The starting design was a 94-residue minibinder set against the ATP synthase epsilon chain of Chromobacterium violaceum.

Target sequence: MSKMRVEVVSTEQLIFSGEAEFVVAPATEGEIGVYPQHVPLLTRIKPGVLRLKVPGTKEEVLVAVSGGMMEVQPSLITVLADTAIRGEDLDEARANEAKRAAEDALKHATDDMSTAKAHAALAVAIAELKTLDYLKKRAH

Starting binder sequence: SKLRKILRKLLKKLAKELKKSMDNMEFEEETFQKIKKIVKELFKLVGYSDDEFNDVINSLRKKNIFFYIKKDEDGEPYEIEFFTENKKYTVTSQ

This is the structural model for those sequences.
């Protein structure tokens, strides 16, 4: 089966580097399914779950992404994430508390900076919770 | 218009079958045959040639493609894009 290289980078941190046979990404207007191909594309990522089918395993790698950009190049996909965390590193209780805290911060935000900070935190929490939901469905 | 309604219905059916591939990360032969029939009808309505239809179908079979299912604010598919090694194909109801 054909494969492509995928690199997921957040700020200055490499979150994933490896090969995938198929990638599903949460684009701003919907979902993108990507098989190996040579046509370039640049698209914006919304908060959600990046799903990677890695050769030689039945399970997919899940990465919670809070936003960013995905660039598709011949045999290489680069995801430049605002924040990203692998599903195996997630904690549901902390993600739920982070969502609650972000929602509360939005209610009490009184300036542009505090509003933007609350929105960013909410995007992270949403992405993490969506990723945890995927993990729970596969565990059962 | 009538055409818009027909396109929306076909795009909804196509998105459903492509979604099965995304959820399972595999194409079953039955699903592929449904996709082939729907894409053929859509491409005829939009005006893509037989060669362009074959490009998309062969690229899907070889898993050498990506596709973008775009949804409106109600969550209903309104446009599907296919990106092959040769070109971008768009089927839209708008």

The binder's first strand paired with a target strand and its adjoining loop, with backbone hydrogen bonds joining binder I65, F67, I69 and K71 to target Y35, G33, E31 and E29, respectively. Binder F66 and Y68 projected from one face of this strand toward target V34, L41 and I32. Nearby, M22 in the binder's first helix and M25 in the following loop rested against target F22 and V24. All structures and binding effects described here are computed predictions, not experimental measurements.

Each design was compared with the parent sequence, meaning the best design up to that point. Substitutions always refer to the binder.

The K63Y substitution was predicted to impair binding. In the loop before the first strand, the lysine had lain against target M1 and Y35, and with tyrosine the binder could not be placed reliably. A rigid ring may fit this space less well than a flexible chain.

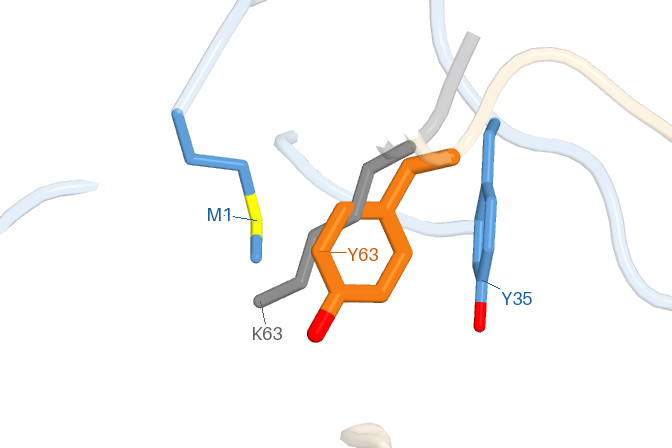
K63Y beside target M1 and Y35, with the old side chain in gray, the new one in orange and target residues in blue. Only one of the repeated predictions is pictured each time, with dashes for its possible hydrogen bonds; the text goes by what most predictions agree on, which may be fewer bonds.

With M25E, the design was expected to be a weaker binder. The loop methionine had nestled among target F22, V24, R51, L52 and K53. No dependable arrangement emerged for glutamate, whose charge was probably costly to bury on this partly hydrophobic patch despite the basic residues nearby.

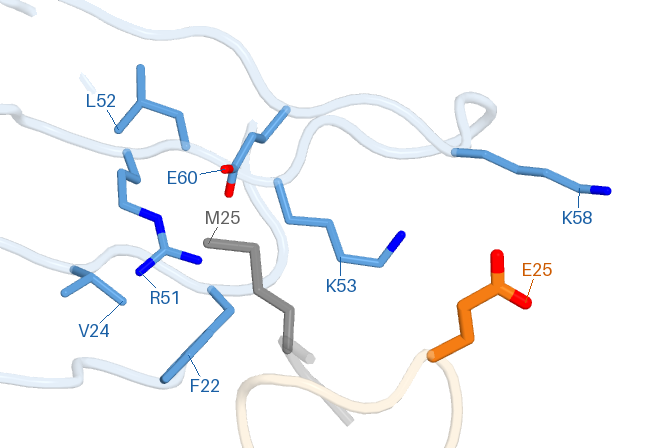
M25E laid onto the earlier design's pose, with target F22, V24, R51, L52 and K53.

K70Y, in the first strand, was predicted to impair binding. The lysine had formed a salt bridge with target E29, which a neutral tyrosine cannot supply. That loss is a plausible cause, although the variant's position on the target was uncertain.

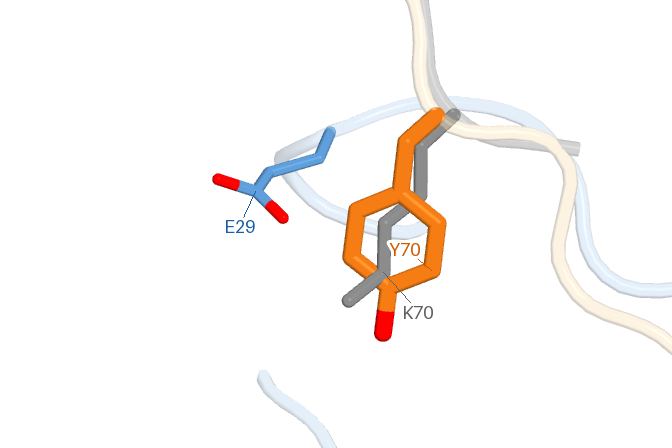
K70Y laid onto the earlier design's pose, beside target E29.

I65V left predicted binding about the same, and isoleucine was retained. Both residues made the backbone hydrogen bond to target Y35, and an added contact between binder F67 and target F22 brought no evident benefit. Either β-branched side chain seemed able to support the strand.

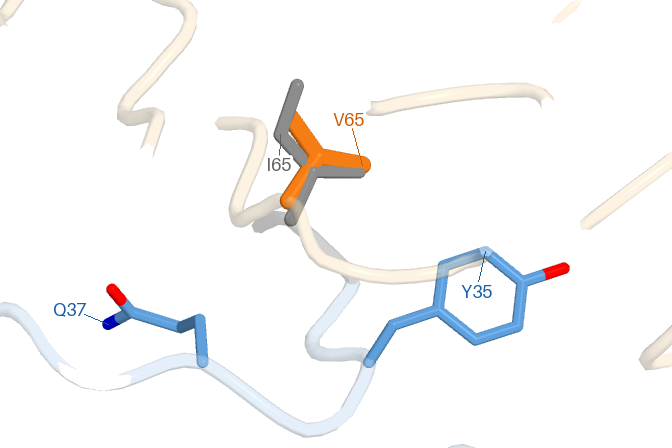
I65V with target Y35 and Q37.

N64E was predicted to improve binding and became part of the parent sequence. The loop asparagine had rested against target Q37, whereas glutamate only grazed Y35, P36 and Q37. Binder F67 gained contact with target F22, but this had also happened with I65V, so the contacts do not readily explain the improvement.

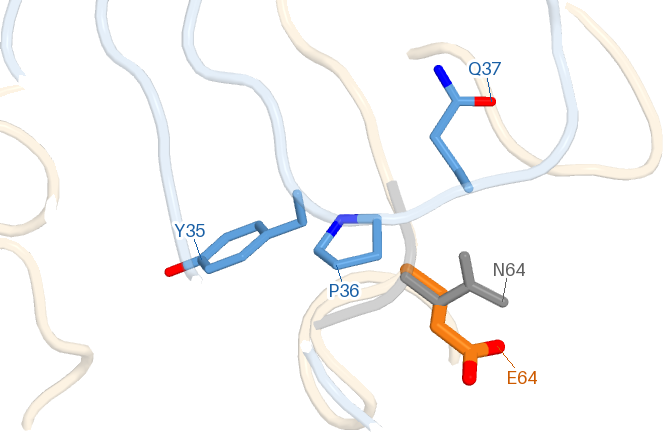
N64E with target Y35, P36 and Q37.

The F67A design was expected to be a much weaker binder. In the parent sequence, this strand residue touched target F22 and G33 and hydrogen-bonded to the G33 backbone. Alanine offers the same backbone groups, yet gave no reliable complex, suggesting that the pairing needed support from the large side chain.

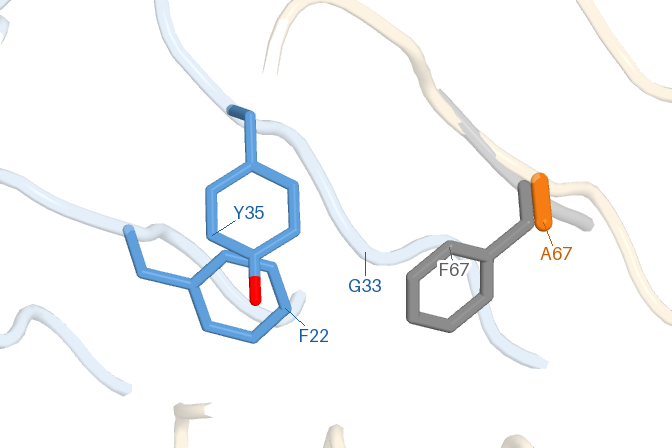
F67A with target F22, G33 and Y35.

Farther along the strand, I69K was predicted to impair binding severely. The isoleucine's contact with the target had been a backbone hydrogen bond to E31, which alone does not explain the sensitivity. The lysine variant could not be positioned with confidence; perhaps losing a hydrophobic, β-branched residue unsettled the strand itself.

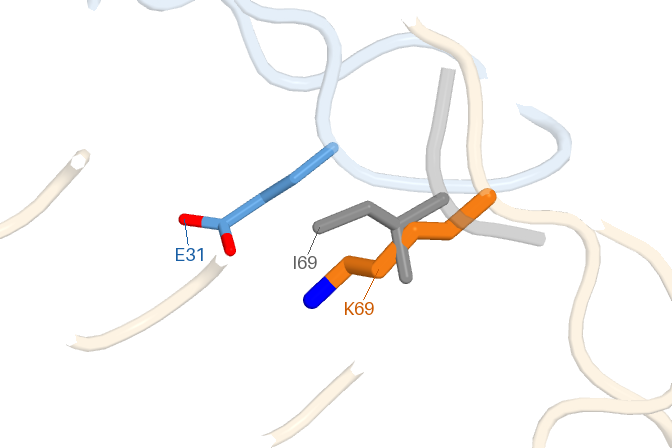
I69K beside target E31.

D23G was expected to make the design a weaker binder. This helix aspartate had formed a salt bridge and a backbone hydrogen bond with target R51, plus a hydrogen bond to target Y134. Glycine merely brushed target F22, and binder M22 also lost its hydrogen bond to R51. The missing charge and glycine's flexibility may both have loosened this region.

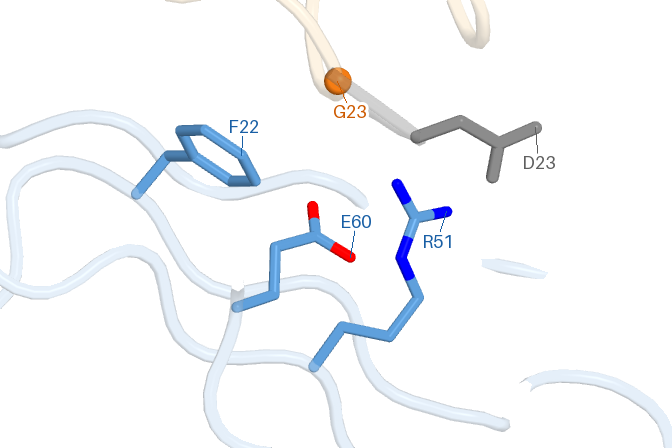
D23G with the old binder laid onto the new pose, showing target F22, R51 and E60.

F67S was predicted to impair binding greatly, and it left the binder's placement unresolved. A small, polar serine is unlikely to cover target F22 and G33 as phenylalanine had. Together with the alanine result, this pointed to a need for nonpolar bulk.

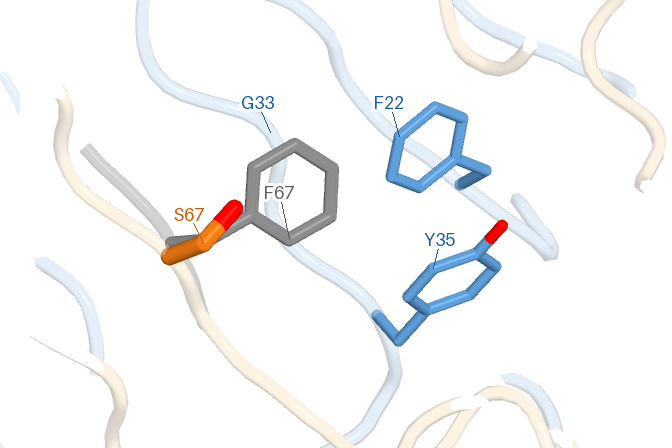
F67S with target F22, G33 and Y35.

The design carrying Y68E was expected to be a far weaker binder. Tyrosine had stretched across target A27, E29, G30, E31 and I32 and hydrogen-bonded to the E29 backbone. Glutamate yielded no trustworthy complex, plausibly because it both removed the ring and brought negative charge toward two target glutamates.

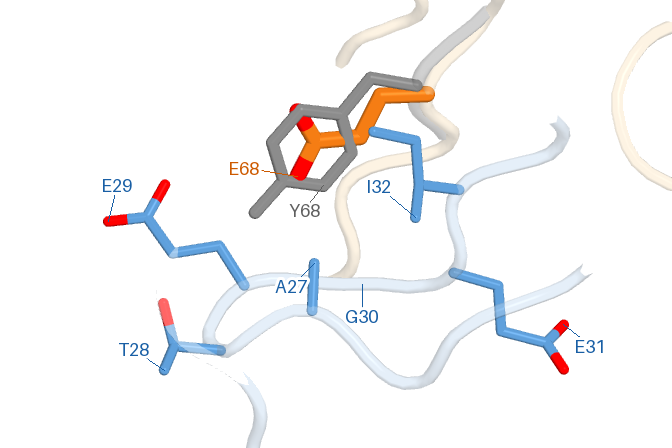
Y68E with the target segment from A27 to I32.

In the first helix, S21I was predicted to improve binding, and it joined N64E in the parent sequence. Serine had scarcely reached target F22, whereas isoleucine settled against it, and binder M25 picked up contact with target V24. The larger aliphatic side chain probably extended the hydrophobic cover already provided by the binder's M22 and M25.

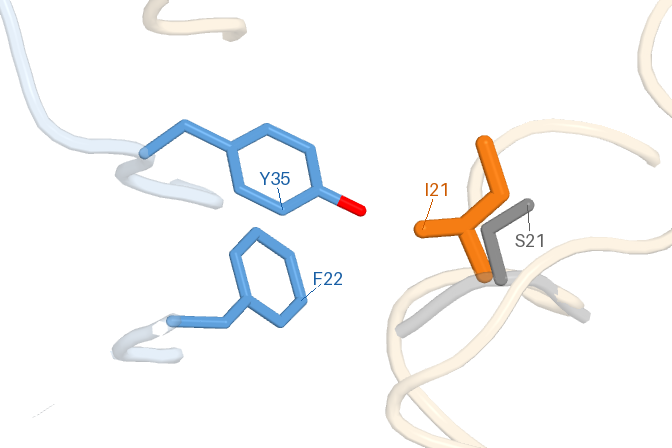
S21I with target F22 and Y35.

Y68N gave a design expected to be a weaker binder. Of the tyrosine's contacts, asparagine kept only target I32, and the backbone hydrogen bond between binder K71 and target E29 disappeared. The ring therefore seemed to help hold the end of the strand against the target loop.

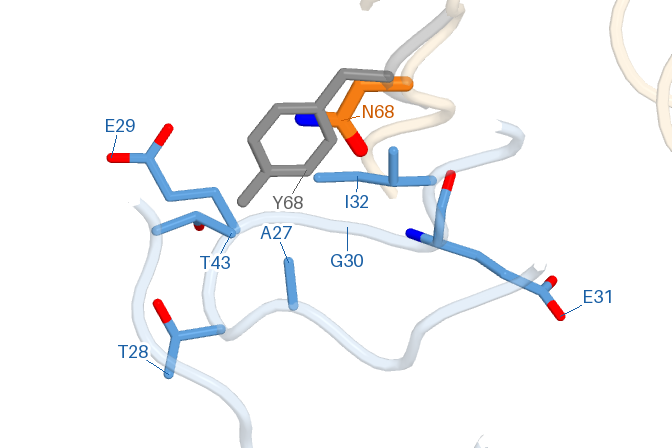
Y68N with target A27 through I32 and T43.

Predicted binding was essentially unchanged by F66H, which was not carried forward. Histidine preserved this strand position's contacts with target V34, Q37 and L41, lost V72 and added a hydrogen bond to the Y35 backbone. The polar gain may have offset the loss of hydrophobic contact.

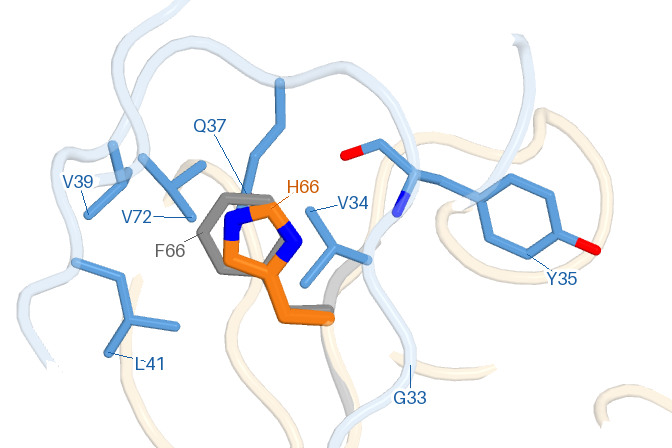
F66H with target V34, Y35, Q37, L41 and V72.

Y68R was predicted to impair binding. Arginine formed a salt bridge with target E29 and still touched G30 and I32, but gave up the tyrosine's contacts with A27 and E31. Binder K71 again lost its backbone bond to target E29. A complementary charge apparently could not replace the fit of the ring.

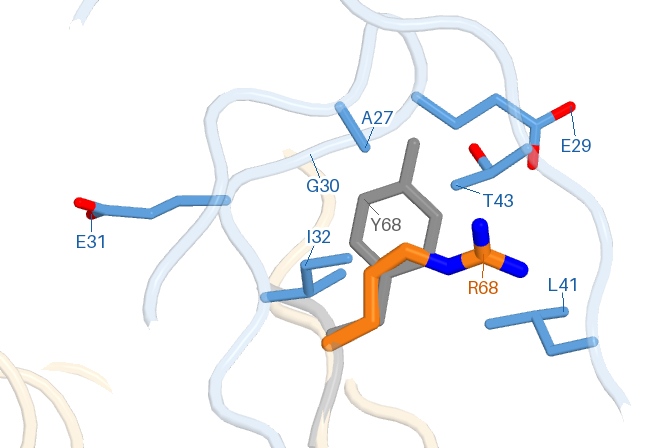
Y68R with target A27, E29, G30, E31 and I32.

With K63V, the design was expected to be a much weaker binder. No convincing bound arrangement was found, but the short, branched valine may have failed to reach target M1 and Y35 as lysine had, or strained the loop. Both this result and K63Y were consistent with a preference for a long, flexible side chain, possibly helped by its charge.

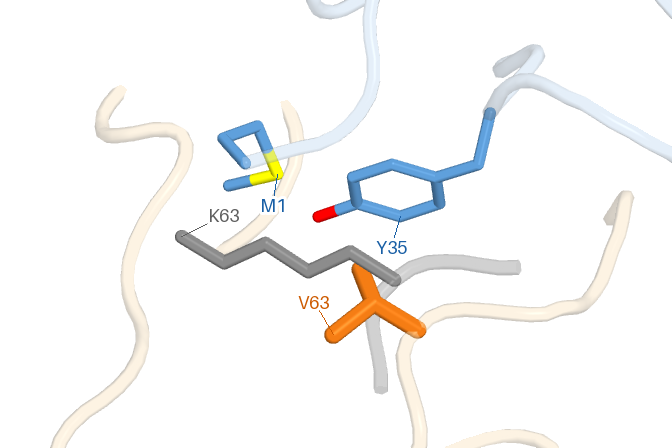
K63V with target M1 and Y35.

The Y68P substitution was predicted to impair binding sharply, leaving the geometry of the complex in doubt. Proline lacks the broad ring that had covered the target loop around E29. It also has no backbone NH and restricts the chain's angles, so it may have distorted the pairing strand.

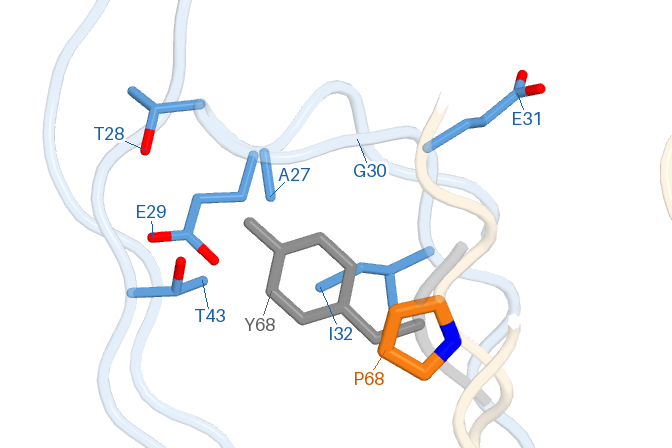
Y68P with target A27 through I32 and T43.

The F66I design was expected to be a much stronger binder and became the parent sequence. Isoleucine kept the phenylalanine's contacts with target V34, L41 and V72 while exchanging polar Q37 for hydrophobic I32. Elsewhere, binder F27 met target Y35, and binder M25 gained a backbone hydrogen bond to target K53 while losing touch with V24. A branched, strand-favoring side chain probably fitted this aliphatic patch better than either the phenylalanine or the histidine ring.

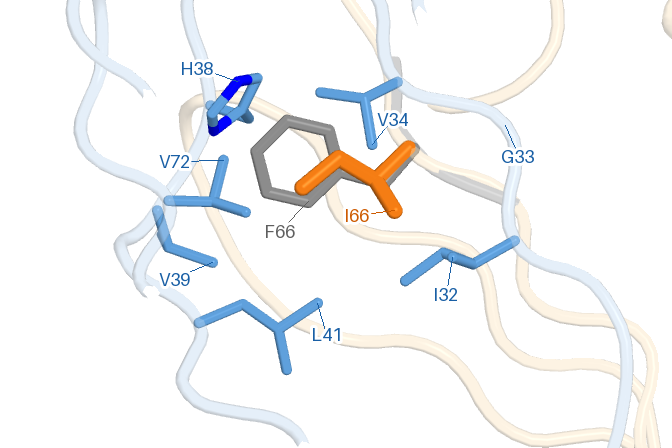
F66I with target I32, V34, L41 and V72.

F83V, in the second strand, made little difference to predicted binding and was not kept. Phenylalanine had leaned on target L41, which valine hardly reached. Binder I66 also lost contact with target V72, while binder F67 gained contact with target Y35. The ring at position 83 appeared to be dispensable.

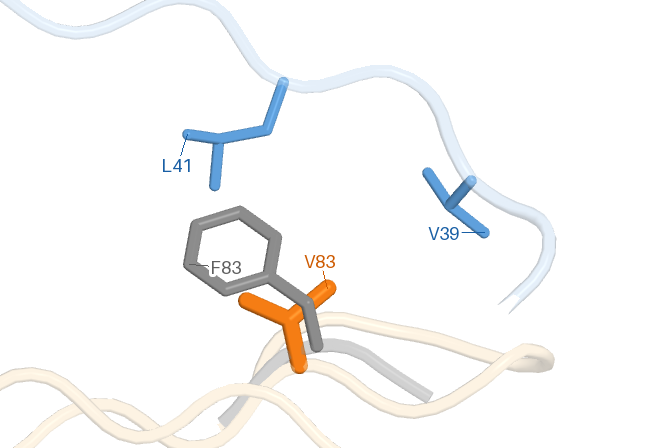
F83V with target V39 and L41.

E64V was predicted to impair binding, so glutamate stayed. Both side chains only skimmed target Y35, P36 and Q37, with glutamate also near S2, and a new hydrogen bond between binder E85 and target H38 did not compensate. These contacts explain little. Glutamate's advantage over both asparagine and valine might reflect loop conformation or longer-range electrostatics.

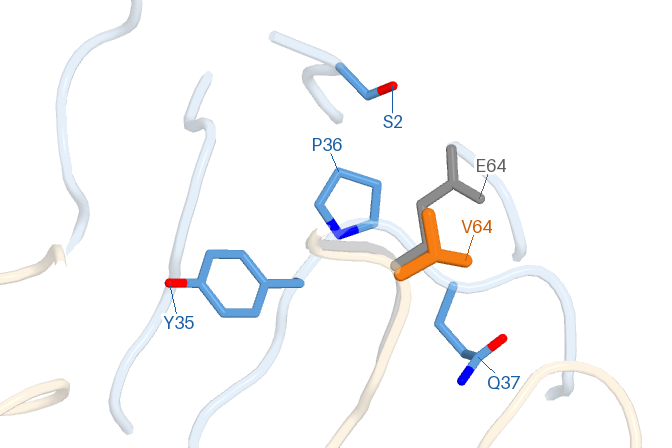
E64V with target S2, Y35, P36 and Q37.

The best design of the series carried S21I/N64E/F66I. It was expected to be a much stronger binder than the starting design, and its interface was modelled with confidence.

Final binder sequence: SKLRKILRKLLKKLAKELKKIMDNMEFEEETFQKIKKIVKELFKLVGYSDDEFNDVINSLRKKEIIFYIKKDEDGEPYEIEFFTENKKYTVTSQ

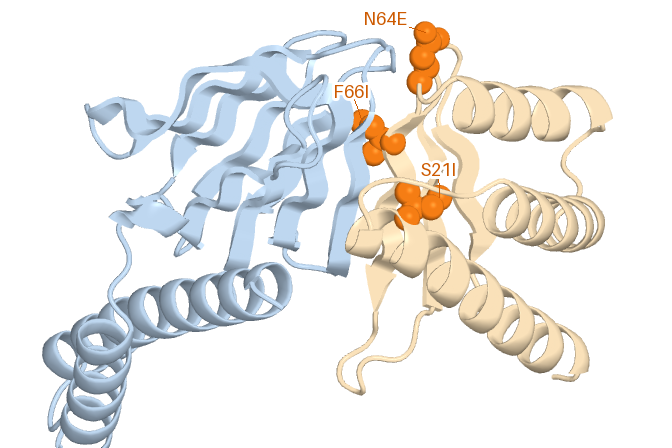
The whole final complex, with the target in pale blue, the binder in pale orange and the S21I/N64E/F66I side chains as orange spheres.

Against this target, the predictions favor a binder strand that pairs with the backbone from target E29 to Y35 and supports that pairing with well-fitted side chains. Among the residues tried, the preferred ones were isoleucine at binder position 66 for the patch of target I32, V34, L41 and V72, phenylalanine at 67 over target F22 and G33, and tyrosine at 68 across the target loop, with isoleucine retained at 69. They also favor hydrophobic cover for target F22 and its neighbors from binder I21, M22 and M25. Around these patches, the preferred binder residues were charged: D23 near target R51, K70 beside target E29, K63 along target M1 and Y35, and E64 in the loop.

Binder positions 65 and 83 tolerated valine, and position 66 tolerated histidine in place of phenylalanine, all without predicted gain. The predictions argue against shrinking F67, putting charge in place of M25 or I69, and exchanging the peripheral charged residues for neutral ones. They also disfavor replacing Y68, particularly with glutamate or proline, and even with a residue that adds a salt bridge.